Designing a minibinder against a MoaD/ThiS family protein

How does a small protein hold a surface where greasy side chains lie next to charged ones? It must cover the nonpolar groups closely without stranding a charge or a backbone polar group away from water. This is the problem posed by our target, a bacterial MoaD/ThiS family protein. All structures and binding effects here are computed estimates, and confirming them would take experiments.

The target sequence: MKITVESLGLPTLSAVIGKRTEIALEAGTVADLVRHLTGRFGPKARQVLLDGDGNLDLTIQVMLNEEGFISRDELPRRLLKEGDHIRFMLLVGGG

The starting binder, 78 residues long: GLPHIRASREEVLKILKDKLSKKDLKRLERFLKKNPAGPSNNYPFYNAPLIIVRDKKTGKEYLVVLHGDYYIIYFLED

Predicted starting complex, target first:
Amino acid sequence: MKITVESLGLPTLSAVIGKRTEIALEAGTVADLVRHLTGRFGPKARQVLLDGDGNLDLTIQVMLNEEGFISRDELPRRLLKEGDHIRFMLLVGGG
Amino acid sequence: GLPHIRASREEVLKILKDKLSKKDLKRLERFLKKNPAGPSNNYPFYNAPLIIVRDKKTGKEYLVVLHGDYYIIYFLED
Repeated sequence: MKITVESLGLPTLSAVIGKRTEIALEAGTVADLVRHLTGRFGPKARQVLLDGDGNLDLTIQVMLNEEGFISRDELPRRLLKEGDHIRFMLLVGGG
Repeated sequence: GLPHIRASREEVLKILKDKLSKKDLKRLERFLKKNPAGPSNNYPFYNAPLIIVRDKKTGKEYLVVLHGDYYIIYFLED
């Protein structure tokens, strides 16, 4: 399936994966997408997206489509489907 | 992080009404009516009511989030 991934307020991530990128992914969850991105785009993506325990960094908000933010506990349970739009956003700090 | 401002209901409309299509302005007005700002509306961020509306000229997106006594407008990057 193909997922649109957008990086907002995360200039280091945007430099690595692009501001808006189409990602081909086998069936999976939002957490599987995060693992895919860190595996494919390497240490810089990992450093931005993950904390020291390998979980999504607390400062990053994730929005699926326009459905609101996804909580950290929901990431491993929220299934992706063809054409979903995932936004990784830094909404606090920096600005 | 993304640029943002705090805004009352009236300030949200003042800032955005001339930027939005009639359709998105109606969507925003309905959102503000359904989700009024008030002291009892302290949501965890992942549960906060929100709406995305678009600048009719540039396509730039604005994210409006209810945050207790006020809304936050985030100016999403192109």

At the outset, binder L50, I52 and L63 gather around target M63, while F45 and Y46 meet target F69. Binder L2 and L76 lie against target L8, and R54 and E61 form salt bridges with target E66 and R87, respectively. Every edit is made in the binder, on the best design so far.

The first mutant, Y74H, is predicted to grip the target less firmly than the starting design. Y74 rests against target L91, and with histidine there the binder cannot be placed reliably. The smaller, more polar ring probably makes a poorer cover for leucine.

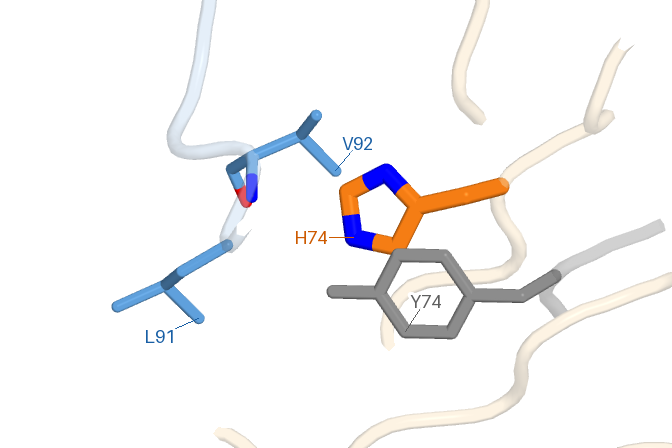
Y74H near target L91 and V92, with the old side chain in gray, the new one in orange and target residues in blue. Here and below, any dashes link polar atoms that lie close in one sampled model; the text goes by what most predictions agree on, which may be fewer bonds.

Next come L50P and E77P, which together weaken predicted affinity. L50 contacts target M63, G68 and F69 from a strand, and the backbone of E77 hydrogen-bonds to target K19. The mutant's placement is uncertain. Proline lacks an amide hydrogen and restricts the backbone, so either edit could be responsible.

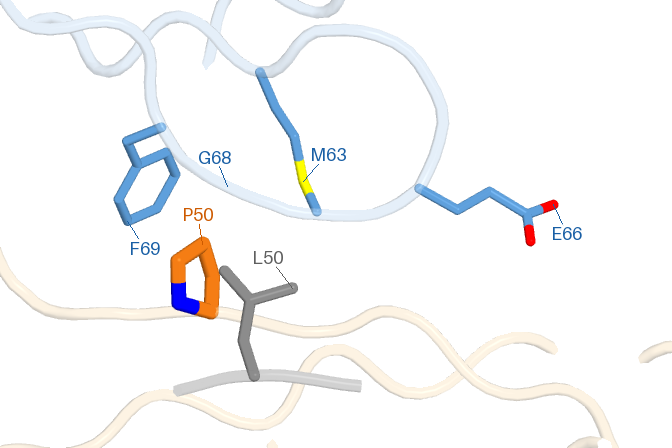
L50P beside target M63, E66, G68 and F69.

H4R with I52F pushes modelled binding downward. H4 only grazes target L91, whereas I52 sits against target M63 and E66. No dependable arrangement emerges for the mutant. Phenylalanine may crowd its neighbours, but we cannot separate that from the added charge of arginine.

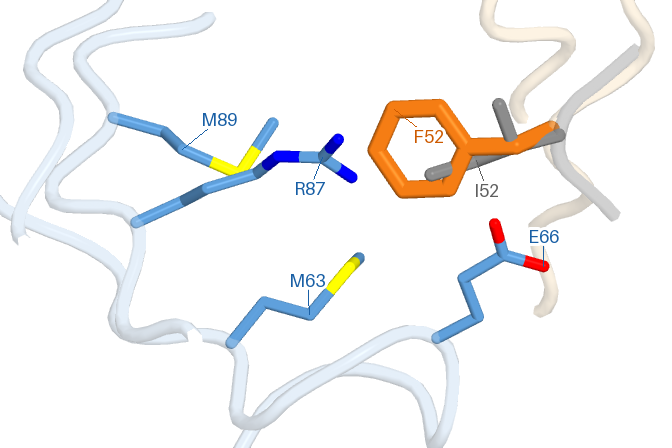
I52F with target M63, E66, R87 and M89.

L2Y and L76W may render the binder much less potent, according to the prediction. Both leucines touch target L8, and L2 also meets target G9 and L91 and forms a backbone hydrogen bond with L90. The mutant finds no convincing fit, perhaps because this corner cannot accommodate both large rings.

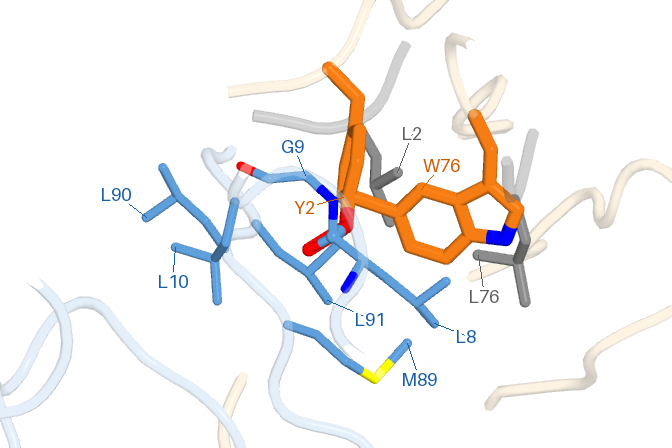
L2Y and L76W around target L8, G9, L90 and L91.

The pair L50Y and R54E severely compromises computed affinity, and the complex becomes uncertain. Tyrosine brings bulk to the spot beside target M63 and F69. Glutamate replaces the arginine that paired with target E66, which could turn attraction into repulsion. Either change might account for the loss.

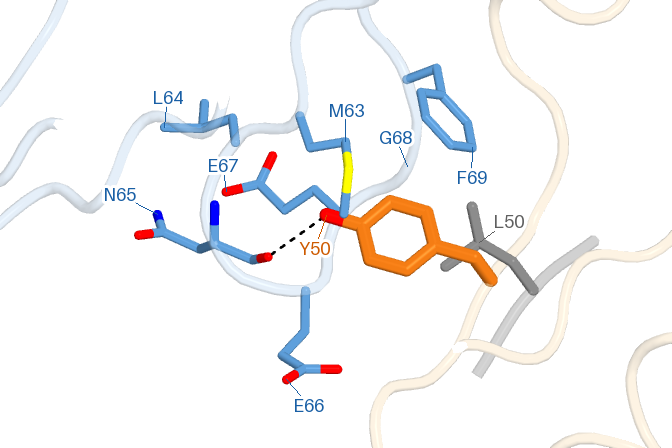
L50Y beside target M63, E66, G68 and F69.

By the model's reckoning, L50K is a weaker binder than the best design so far. Its position on the target is unresolved, but this single edit does isolate residue 50. The likely trouble is that lysine brings a charge, which prefers water, to where leucine covered target M63 and F69.

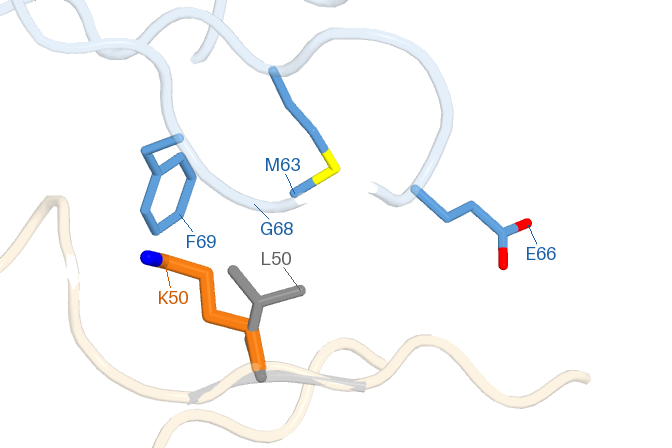
L50K, laid onto the earlier design's pose, with target M63, G68 and F69.

G1S yields a binder expected to grip about as firmly as before. Glycine only brushes the target's tail and G9. Serine settles against target L90 and V92 and makes a backbone hydrogen bond with G9. Extra contacts need not bring a net gain, and the edit is not kept.

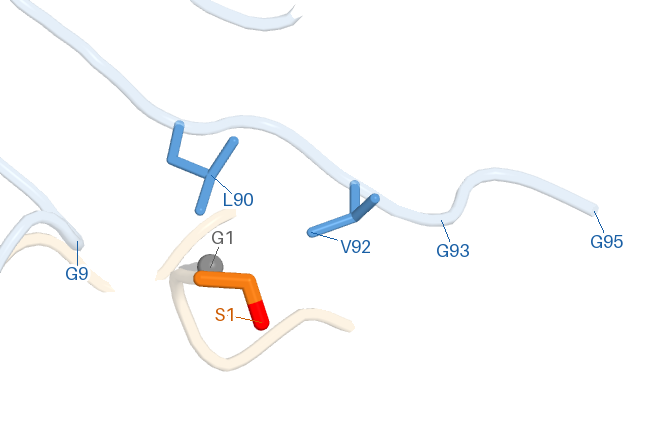
G1S near target G9, L90 and V92.

G1Q combined with I52T weakens predicted affinity and leaves the binding geometry in doubt. Glutamine lengthens a residue that had little contact. Threonine keeps the branching of isoleucine but offers less hydrocarbon to target M63, a plausible cost that this pair cannot establish.

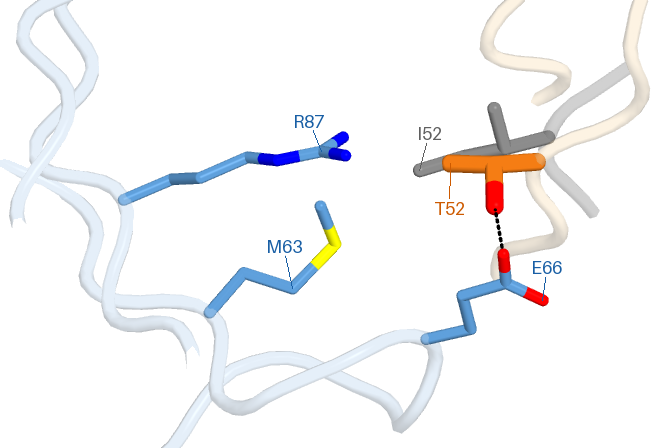
I52T with target M63, E66 and R87.

F45I moves modelled binding essentially nowhere. Isoleucine retains the contacts with target F69 and L91 and gives up the one with Q61, so an aromatic ring seems dispensable here. The starting design remains the best design so far.

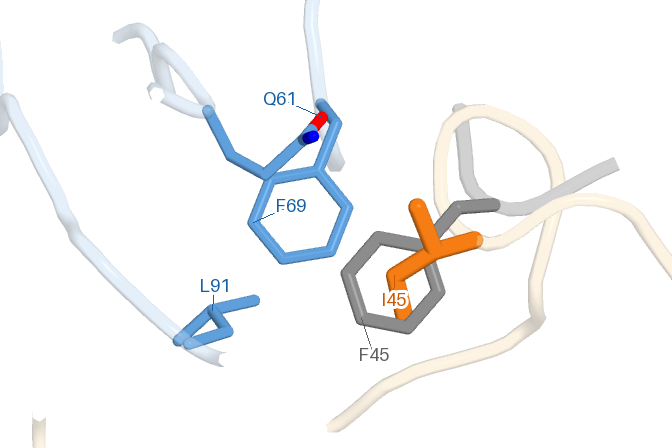
F45I facing target Q61, F69 and L91.

L50I is predicted to make the binder more potent. Isoleucine touches the same target residues as leucine: M63, G68 and F69. Elsewhere, binder H4 now meets target V92, binder V65 reaches target F69, and Y74 hydrogen-bonds to the backbone of target V92. Isoleucine branches close to the backbone and suits strands, so it may seat the binder better while preserving leucine's size and greasiness. L50I is carried forward.

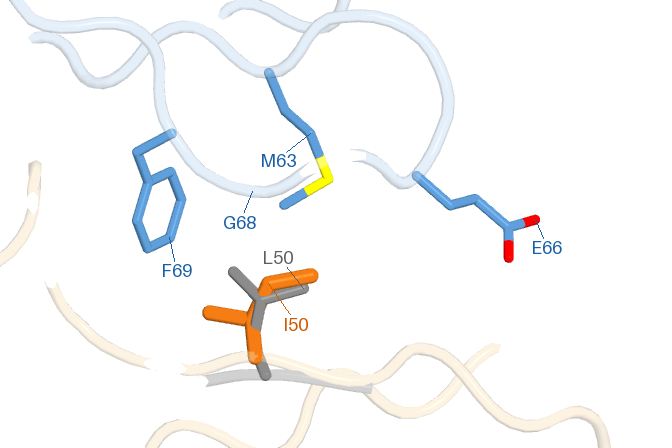
L50I against target M63, G68 and F69.

The G1I and R54H mutant compromises computed affinity. I1 gains the same contacts that serine made with target G9, L90 and V92. H54, however, scarcely reaches target E66, and the salt bridge is gone. The shorter, mostly neutral histidine is the natural suspect, though it is not tested alone.

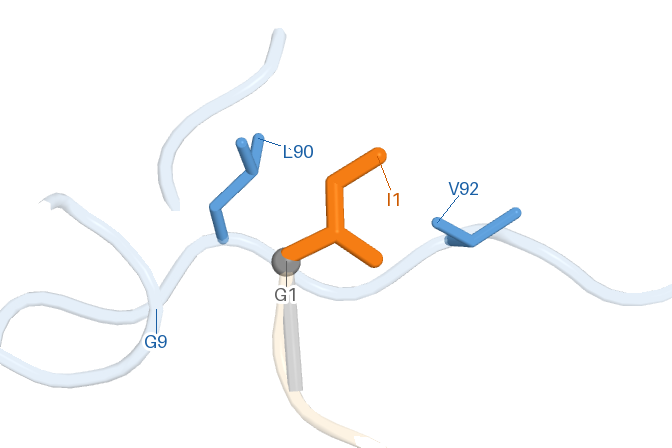
G1I near target G9, L90 and V92.

By the model's reckoning, E61L is a far weaker binder, with no trustworthy placement. E61 lies near the like charges of target E6 and E66, so removing it might look helpful. But it also pairs with target R87, which leucine cannot do. That salt bridge appears to outweigh the nearby repulsion.

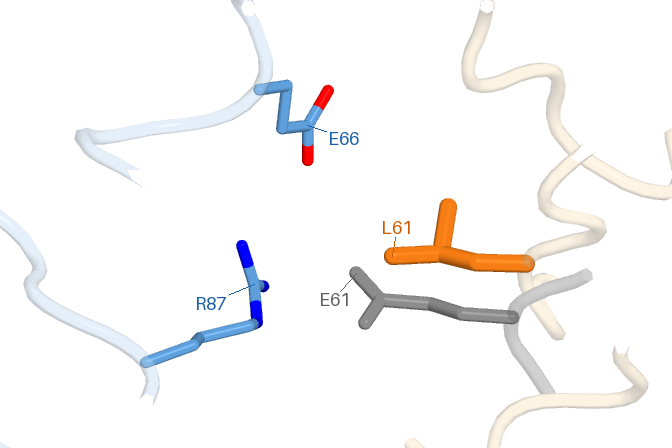
E61L with target E66 and R87.

G1S returns with D18G, and the resulting binder is expected to grip more firmly. S1 again hydrogen-bonds to the backbone of target G9 and lies against L90 and V92. Residue 18, in the binder's first helix, has no lasting target contact before or after. Since G1S alone was neutral before I50 was in place, the contacts do not settle where the gain comes from. Both edits are kept.

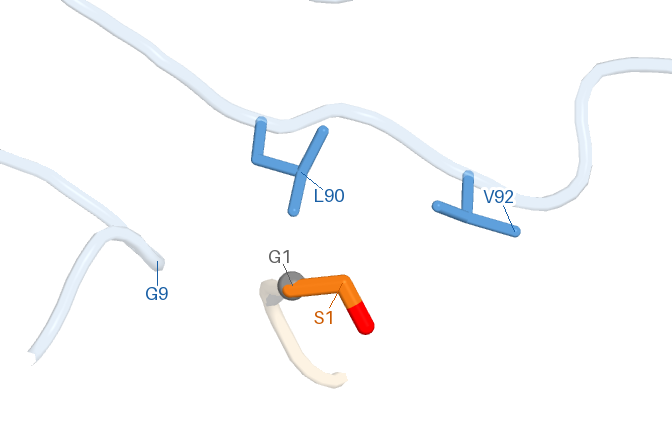
G1S alongside target G9, L90 and V92.

R27E together with F45L improves predicted affinity. R27 had a salt bridge with target E66, whereas E27 makes no persistent contact. L45 keeps target F69 and L91 and exchanges G94 for Q61. Binder L2, V65 and H67 lose their contacts with target L91, F69 and G94, respectively. Leucine may fit its niche better, but neither edit can take the credit alone. Evidently this salt bridge can be spared, and the pair joins the best design so far.

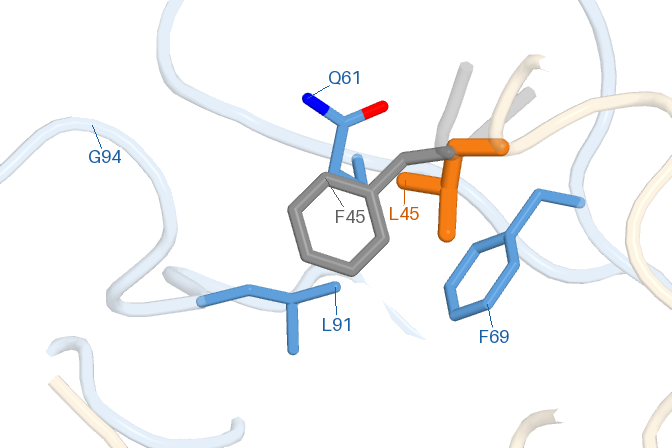
F45L among target Q61, F69, L91 and G94.

I50V with L63F pushes modelled binding sharply downward. V50 still touches target M63, G68 and F69, and F63, like L63, touches target M63, F69 and M89. Yet the binder shifts. S1 loses target L90, L2 loses its backbone bond to that residue, and L45 loses target Q61. New contacts from I52, V65 and Y74 do not compensate. Shrinking one core side chain while enlarging another may misalign the rest of the interface.

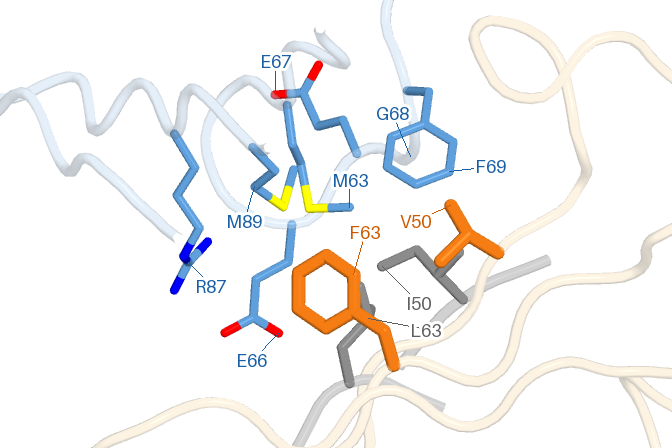
I50V and L63F around target M63, G68, F69 and M89.

L76V with E77R is predicted to render the binder far less potent. L76 contacts target L8 and hydrogen-bonds through its backbone to K19, while the shorter valine hardly reaches L8 and lacks that bond. R77 removes a like charge near target E6 but finds no stable partner. The binder shifts again, with the same losses at target L90 and Q61, although Y74 regains its bond to target V92. Reduced coverage of L8 is one possible cause.

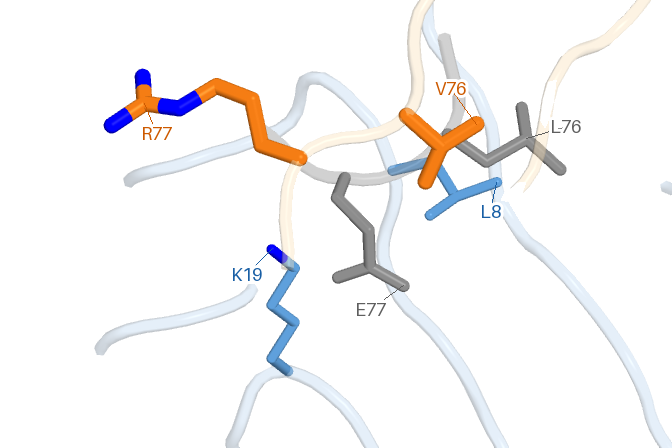
L76V and E77R near target L8 and K19.

I50H and D78L heavily compromise computed affinity, and the mutant cannot be positioned with confidence. D78 only skims target K19, while I50 covers target M63, G68 and F69. A polar ring on that greasy patch seems the likelier problem, though D78L may contribute.

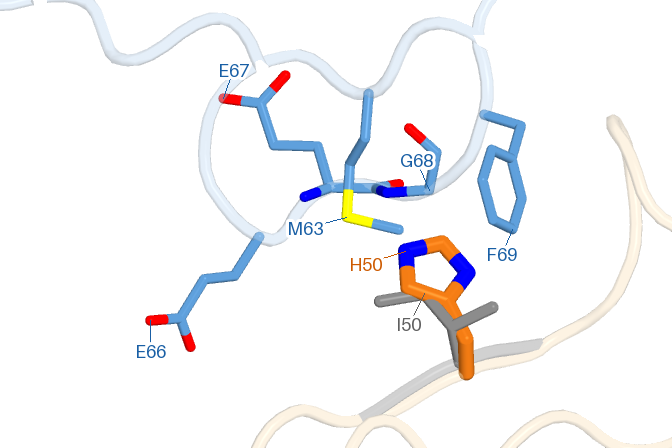
I50H, laid onto the earlier design's pose, with target M63, G68 and F69.

The best design overall carries G1S, D18G, R27E, F45L and L50I. It is predicted to bind far better than the starting design, with a confidently modelled interface.

Its sequence: SLPHIRASREEVLKILKGKLSKKDLKELERFLKKNPAGPSNNYPLYNAPIIIVRDKKTGKEYLVVLHGDYYIIYFLED

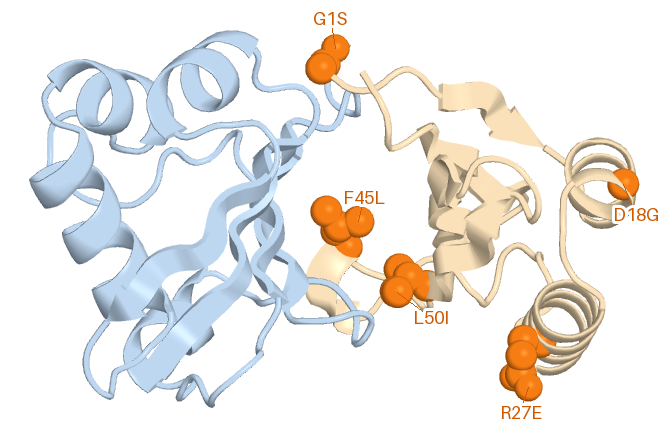
The final complex, with the target in pale blue, the binder in pale orange and side chains that differ from the start as orange spheres.

What does this target want? The predictions favor medium-sized aliphatic side chains over target M63 and F69: isoleucine at binder position 50 and leucines at 45 and 63. They favor keeping Y74 against target L91, and L2 and L76 against target L8, with backbone hydrogen bonds from S1, L2 and L76 to target G9, L90 and K19, respectively. Among the charges, they support E61 opposite target R87 and, less directly, R54 opposite target E66, with I52 alongside.

They disfavor lysine at 50, histidine at 74 and leucine at 61. More tentatively, because the evidence comes from paired edits, avoid proline or rings at 50, large aromatics at 2, 52, 63 and 76, and smaller side chains at 50, 52 and 76.